# Mutating an antibody Fv against an RNA polymerase alpha subunit C-terminal domain-containing protein

Target sequence: MTTSSKNKRTCSQGHTYYKSSDCPTCPICEQDLKPENGFLSLLSAPARRALENHGITTLQELSNYSEKDILKFHGMGPASLPKLRTALEARGLSFKE

Starting Fv: VH: QVQLQESGPGLVKPSETLSLTCTVSGFIISKNVWHWVRQAPGKGLEWLGVIYIDAETEYNTPFTSRLTISVDTSKNQFSLKLSSVTAADTAVYYCARSKNLYFDHWGQGTLVTVSS VL: EIVLTQSPDFQSVTPKEKVTITCRASQSIHSNLHWYQQKPDQSPKLLIKHANKLQSGIPSRFSGSGSGTDFTLTINSLEAEDAATYYCQQGYSLPVTFGQGTKLEIK

This is the structural model for those sequences.
């Protein structure tokens, strides 16, 4: 039996797509935006807004902050850090010391 | 004892494909981020592109239609193919590893001449 | 694309003197500015990362400063082996870009 083939998903930009995994990355956003911007879709709405309100929309910009700095943002909790760390590492980046 | 070493033909004819390989020791190729950078004789450094840990690539705008960067995990190598070359592609080609988009390890460079 | 402008293009300097090379970015790059030394027929060698962090194995006479758009490489008491071309490089965004280079010669 085939379901609609994959899990249907809607990203924060309104795109719908299908994936066979729980990966939150929207393939349409990755094509339309540079890869460093798609990481925001990994976050809860409060955490995403916290980064956006501090002008952090790319992984390069994120790498200018320490984990300690990020946790000071209203709406950011420690649960977001592993996701952000993984996104940074995939690009050969890390949080600031 | 990290070593990056470029290899490939030093002479390429116009309109053909320039093909280079970087052989890496001391790092696992699939756990690092790799770049190609070139330098025309007497000129500055020009970034060509990157291949990330997930094998995604990004290319500098002038090269998007001609450049392919790929990895061969079994050989611990990554490669460059630049199609439709002209004399303007004559340069020393470097492979490099980055951390936080600074280049801490470079190959020794290989001169590629495009001769009409 | 972020343009890096180095100054001066060329400098001839007496040994033991202090050398200052500047790099200005066309937009803020925070501390994502890195310095390289390149001697003739050699690959670039990382000197300074993140504007002011000395790379392991680099002599302490090299230092870097700045943030935002204005950055400086300083060689405090120049030595003969420091004759080379120096490049700044931004790692803030793709495409990666380099300054045009500063050629340093010994008088």
């Amino acid at each position: 039996m085939t379901t609609s083939s994959k899990n249907k998903r809607t990203c924060s930009q309104g795109h719908t797509y299908y994936k066979s995994s729980d990966c939150p990355t929207c393939p349409i956003c990755e094509q339309d935006l540079k890869p460093e911007n798609g990481f925001l879709s990994l976050l809860s709405a409060p955490a995403r807004r916290a980064l956006e309100n501090h002008g952090i929309t790319t992984l390069q910009e994120l790498s200018n902050y320490s984990e300690k700095d990020i946790l000071k943002f209203h709406g950011m909790g420690p649960a977001s850090l592993p996701k952000l760390r993984t996104a940074l590492e995939a690009r050969g980046l890390s949080f600031k010391e | 004892q990290v070593q990056l070493q470029e290899s490939g033909p030093g002479l390429v004819k116009p309109s053909e494909t320039l093909s280079l390989t970087c052989t890496v020791s001391g790092f696992i190729i699939s756990k690092n981020v790799w770049h190609w950078v070139r330098q025309a004789p007497g000129k500055g450094l020009e970034w060509l592109g990157v291949i990330y840990i997930d094998a995604e690539t990004e290319y500098n705008t002038p090269f998007t239609s001609r450049l392919t960067i790929s990895v061969d995990t079994s050989k611990n190598q990554f490669s460059l193919k630049l199609s439709s070359v002209t004399a303007a592609d004559t340069a020393v080609y470097y492979c490099a590893r980055s951390k936080n988009l600074y280049f801490d390890h470079w190959g020794q460079g290989t001169l590629v001449t495009v001769s009409s | 694309e972020i343009v890096l402008t180095q100054s001066p293009d060329f400098q001839s300097v007496t040994p033991k003197e202090k050398v200052t090379i500047t790099c200005r970015a066309s937009q803020s790059i925070h501390s994502n500015l890195h310095w390289y030394q390149q001697k003739p027929d050699q690959s670039p060698k990382l000197l300074i990362k993140h504007a002011n962090k000395l790379q392991s194995g680099i002599p302490s006479r090299f230092s870097g400063s700045g943030s935002g758009t204005d950055f400086t490489l300083t060689i405090n008491s120049l030595e003969a082996e420091d004759a080379a071309t120096y490049y700044c490089q931004q790692g803030y965004s793709l495409p990666v870009t380099f300054g045009q280079g500063t050629k340093l010669e010994i008088k």

The target is an RNA polymerase alpha subunit C-terminal domain-containing protein, or one domain of it. All structures and binding effects here are computed, not measured. Antibody residues are labelled heavy or light and numbered sequentially along each chain.

The site has two main patches. Where a target helix ends in a loop, heavy V33, Y52, I53, E56 and N100 meet target residues A90 to S94. On another helix, heavy L101 rests against target Q60, while light H30 and N32 meet target N64. This Fv is the current lead until a mutant improves on it.

## Heavy I to F at position 53, light N to Y at position 32

This pair is expected to reduce affinity sharply. In the current lead, heavy I53 touches target A90 and light N32 hydrogen-bonds to target N64. The aromatic replacements may be too bulky, but the mutant cannot be placed reliably.

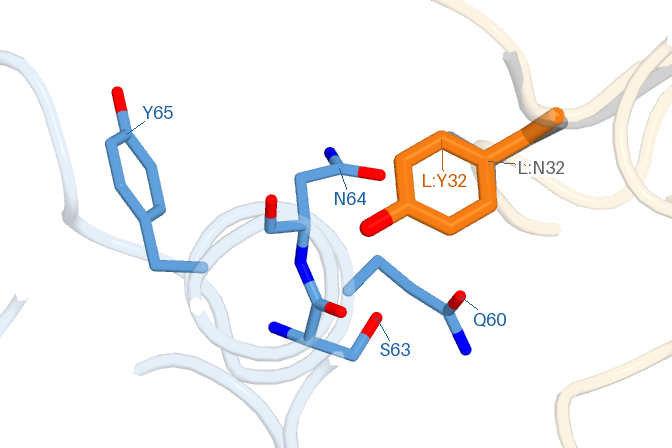
Light N to Y at position 32, overlaid near target Q60 and N64, with the old side chain gray, the new orange and target residues blue. Each close-up shows one of several predicted models, with close polar atoms joined by dashes; a bond that most other predictions lack is treated as absent in the text.

## Heavy Y to D at position 52, light N to Y at position 32

Predicted affinity falls steeply, and the binding geometry is uncertain. Aspartate removes the heavy Y52 ring that lies against target R91. Light Y32 recurs here, making it a suspect, though it is never tested alone.

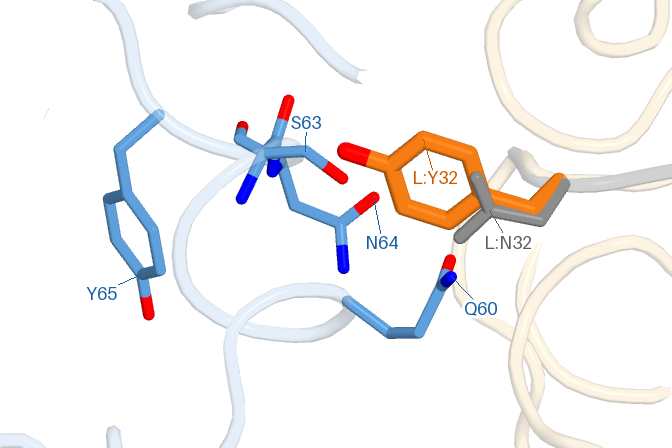
Light N to Y at position 32, overlaid near target N64 and Y65.

## Light N to H at position 32

Affinity is expected to stay about the same, so the current lead stands. Histidine keeps this CDR-L1 position's hydrogen bond to target N64, suggesting that either polar side chain serves.

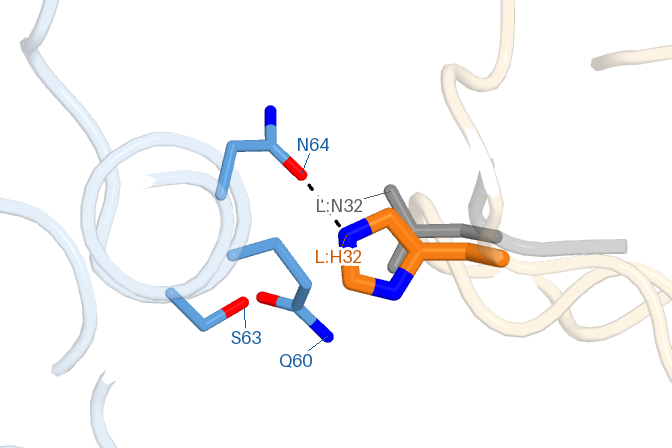
Light N to H at position 32, beside target Q60, S63 and N64.

## Heavy Y to Q at position 52, light G to T at position 91

A large reduction in affinity is expected. Glutamine removes the aromatic surface against target R91, while threonine adds a branched side chain where glycine grazes target Q60. Without a dependable structure, the cause stays open.

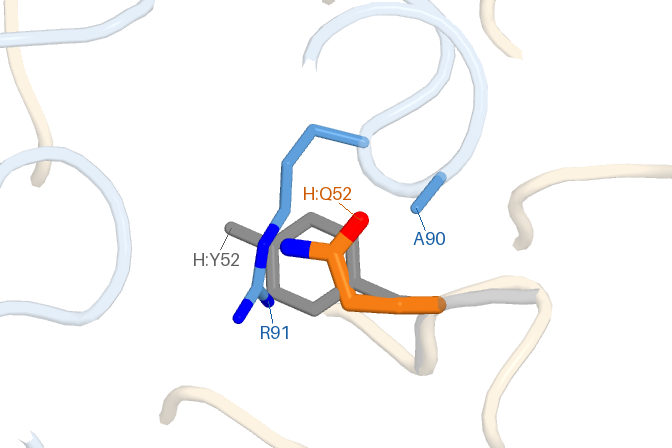
Heavy Y to Q at position 52, overlaid near target A90 and R91.

## Heavy L to S at position 101

This CDR-H3 mutation is expected to enhance affinity, and the mutant becomes the current lead. Leucine presses against target Q60, whereas serine only brushes target Q60 and N64. The Fv shifts: heavy Y52 now hydrogen-bonds to target Q60 and contacts target L93, and heavy V33 meets target G92.

In exchange, heavy E56 loses its salt bridge to target R91, and heavy N100 leaves target G92 and L93. The smaller side chain probably helps by letting its neighbours settle differently.

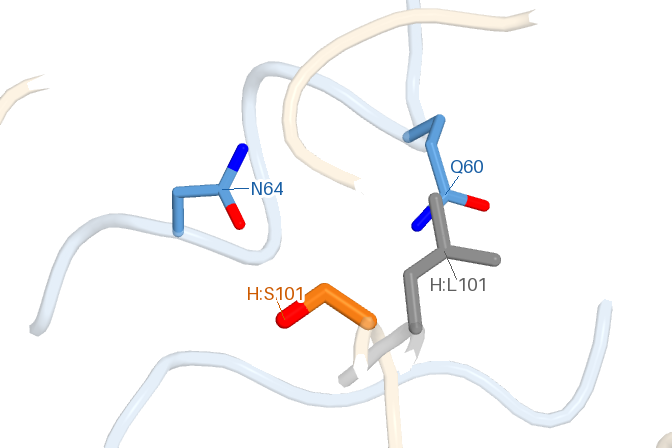
Heavy L to S at position 101, near target Q60 and N64, with the old Fv overlaid on the new pose.

## Heavy I to V at position 29, heavy S to L at position 101

Together these are expected to reduce affinity greatly. Neither residue at heavy 29 steadily contacts the target. With leucine back, the Fv shifts again: heavy Y52 loses target Q60 and L93, and heavy I53 loses its backbone hydrogen bond to target R91. Leucine is the likelier cause, though valine could act indirectly.

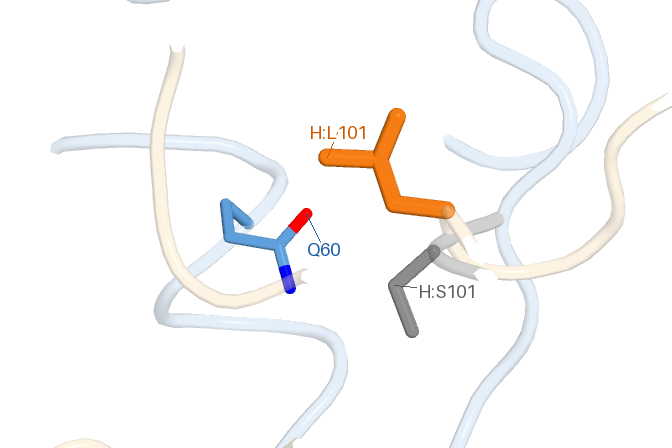
Heavy S to L at position 101, near target Q60, with the old Fv overlaid on the new pose.

## Heavy I to V at position 53, heavy S to G at position 101

Much weaker binding is predicted, with no trustworthy placement. Heavy I53 in CDR-H2 covers target A90, R91 and G92. Valine may cover less, and glycine may loosen CDR-H3 beside target Q60 and N64.

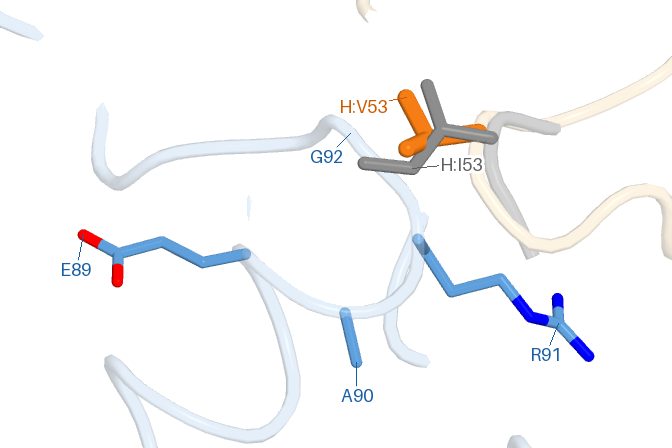
Heavy I to V at position 53, overlaid near target A90, R91 and G92.

## Heavy I to M at position 53, heavy N to Y at position 100

These mutations are expected to reduce affinity. Methionine keeps the backbone bond to target R91 but loses target A90. Heavy N100 hydrogen-bonds to target Q60 and the backbone of target S63 and S94, whereas tyrosine only skims the surface. Light-chain contacts with target N64 and Y65 also disappear. Asparagine's compact amide seems better suited to this exposed backbone.

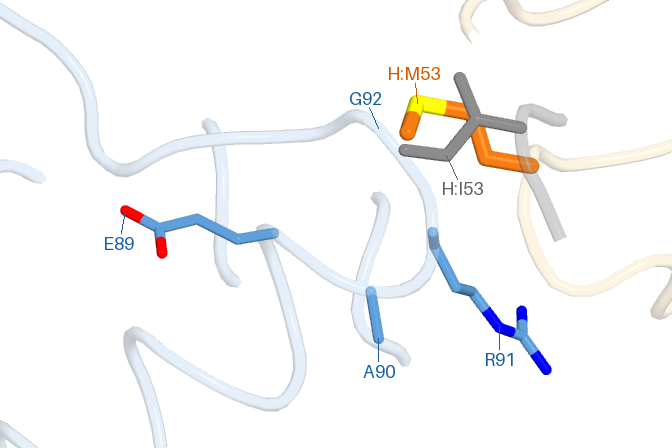
Heavy I to M at position 53, beside target A90, R91 and G92.

## Heavy N to T at position 100, light H to F at position 30

Expected affinity drops far below the current lead's. Threonine may not reach the backbone of target S63 and S94, and phenylalanine cannot reproduce histidine's hydrogen bond to target Y65. The modelled complex is too uncertain to confirm either explanation.

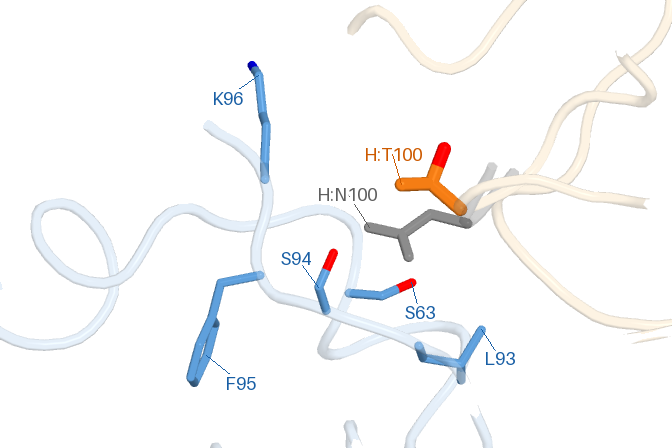
Heavy N to T at position 100, beside target S63, L93 and S94.

## Heavy N to R at position 100, light G to D at position 91

This combination is expected to reduce affinity severely, and no clear binding mode emerges. Both original residues hydrogen-bond to target Q60 through their backbones. Larger, charged replacements may be hard to bury there.

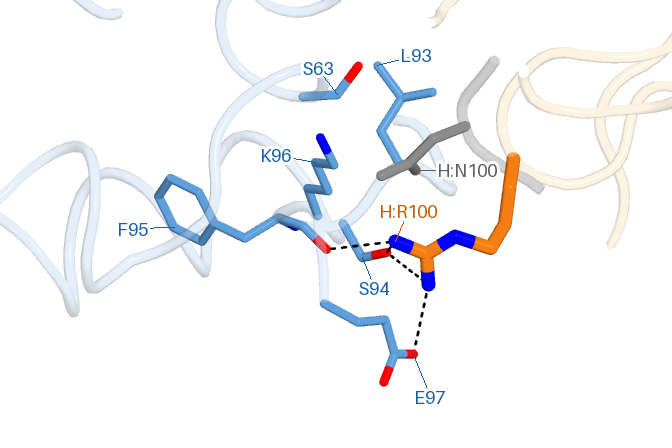
Heavy N to R at position 100, beside target S63, S94 and K96.

## Heavy I to S at position 53, heavy N to Y at position 100

The prediction is a major loss of affinity. Serine offers little hydrophobic surface for target A90 to G92, and tyrosine removes the amide that bonds to the target backbone. Either could matter, as the mutant's contacts are unresolved.

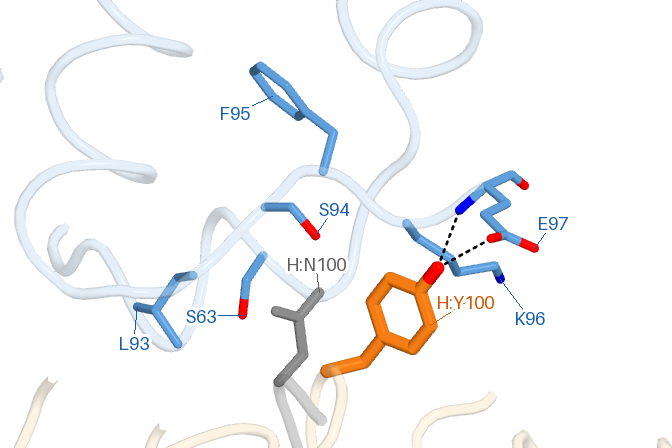
Heavy N to Y at position 100, beside target S63, L93 and S94.

## Light S to D at position 31

Little change in affinity is expected, and the current lead is retained. Serine hardly reaches target K96, while aspartate forms a salt bridge with it. The cost of stripping water from the charges may offset their attraction.

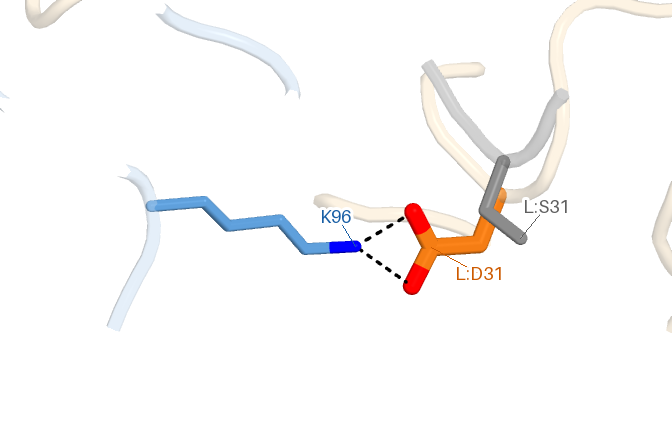
Light S to D at position 31, beside target K96.

## Light H to R at position 30, light G to L at position 91

Enhanced affinity is expected, and both mutations enter the current lead. Arginine trades histidine's hydrogen bond to target Y65 for packing against it, and reaches target D69 to form a salt bridge. Leucine lies against target Q60, replacing glycine's backbone hydrogen bond.

These gains apparently outweigh lost contacts between heavy D54 and target A90, and between light L94 and target Q60. Neither mutation can take sole credit.

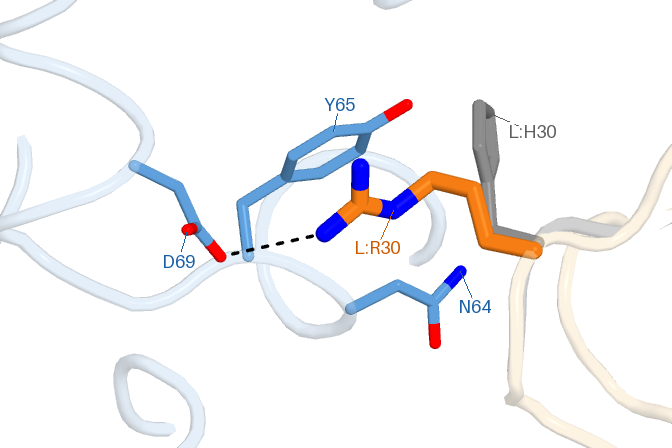
Light H to R at position 30, beside target N64, Y65 and D69.

## Heavy V to T at position 33, heavy I to L at position 53

The pair is expected to reduce affinity. In CDR-H1, threonine exchanges valine's packing against target G92 for a hydrogen bond to the backbone of target R91. Leucine keeps isoleucine's interactions, so the contacts do not clearly explain the decline.

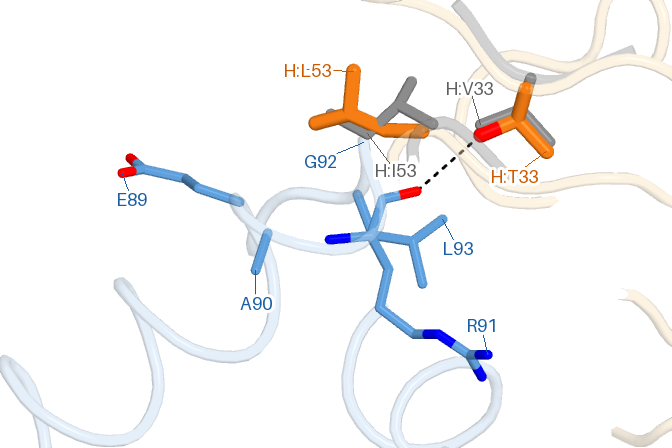
Heavy V to T at position 33 and I to L at position 53, beside target A90, R91 and G92.

## Light S to D at position 31, light Y to H at position 92

These mutations are expected to enhance affinity, and both are kept. Aspartate turns the hydrogen bond that light S31 now makes with target K96 into a salt bridge. Histidine keeps the backbone bond to target N64 but gives up tyrosine's packing there and its bond to target Y65.

Light R30 and L91 gain hydrogen bonds with target N64, although light R30 also approaches the like-charged target K96. Aspartate alone made little difference earlier, so the benefit may come from histidine, the changed surroundings or their combination.

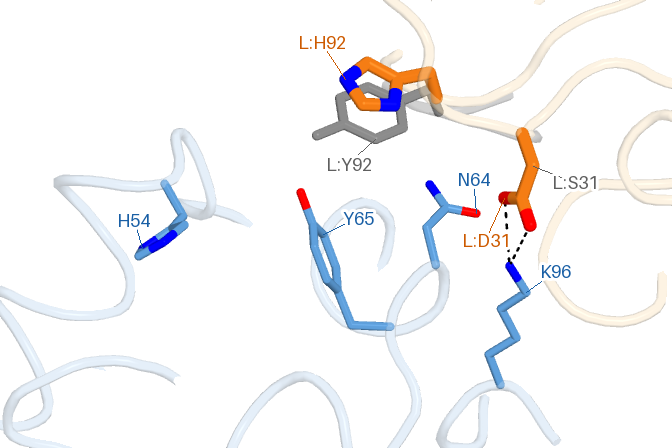
Light S to D at position 31 and Y to H at position 92, beside target N64, Y65 and K96.

## The resulting Fv

The best design overall: VH: QVQLQESGPGLVKPSETLSLTCTVSGFIISKNVWHWVRQAPGKGLEWLGVIYIDAETEYNTPFTSRLTISVDTSKNQFSLKLSSVTAADTAVYYCARSKNSYFDHWGQGTLVTVSS VL: EIVLTQSPDFQSVTPKEKVTITCRASQSIRDNLHWYQQKPDQSPKLLIKHANKLQSGIPSRFSGSGSGTDFTLTINSLEAEDAATYYCQQLHSLPVTFGQGTKLEIK

It carries heavy S101 with light R30, D31, L91 and H92. Its interface is confidently modelled, and its predicted affinity is far above the starting Fv's.

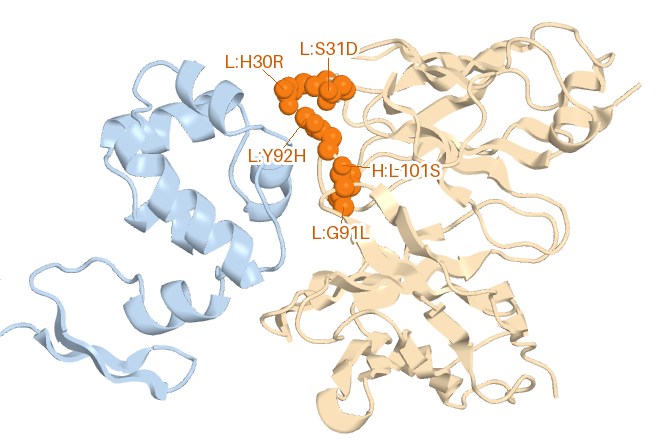
The final complex, with the target pale blue, the Fv pale orange and mutated side chains as orange spheres.

## What this target wants from a binder

Around target A90 to S94, the predictions favor aromatic heavy Y52, hydrophobic heavy V33 and I53, and the backbone-binding amide of heavy N100. Every mutant altering these fares worse, although each carries two mutations. Near target Q60 and N64, they favor small, polar serine at heavy 101 and leucine at light 91, with asparagine or histidine at light 32. The best combination also includes light H92 and complementary charges: light R30 for target D69, and light D31 for target K96.

The predictions argue against leucine at heavy 101 and, less directly, tyrosine at light 32 or heavy 100. They also caution against counting on a new salt bridge alone.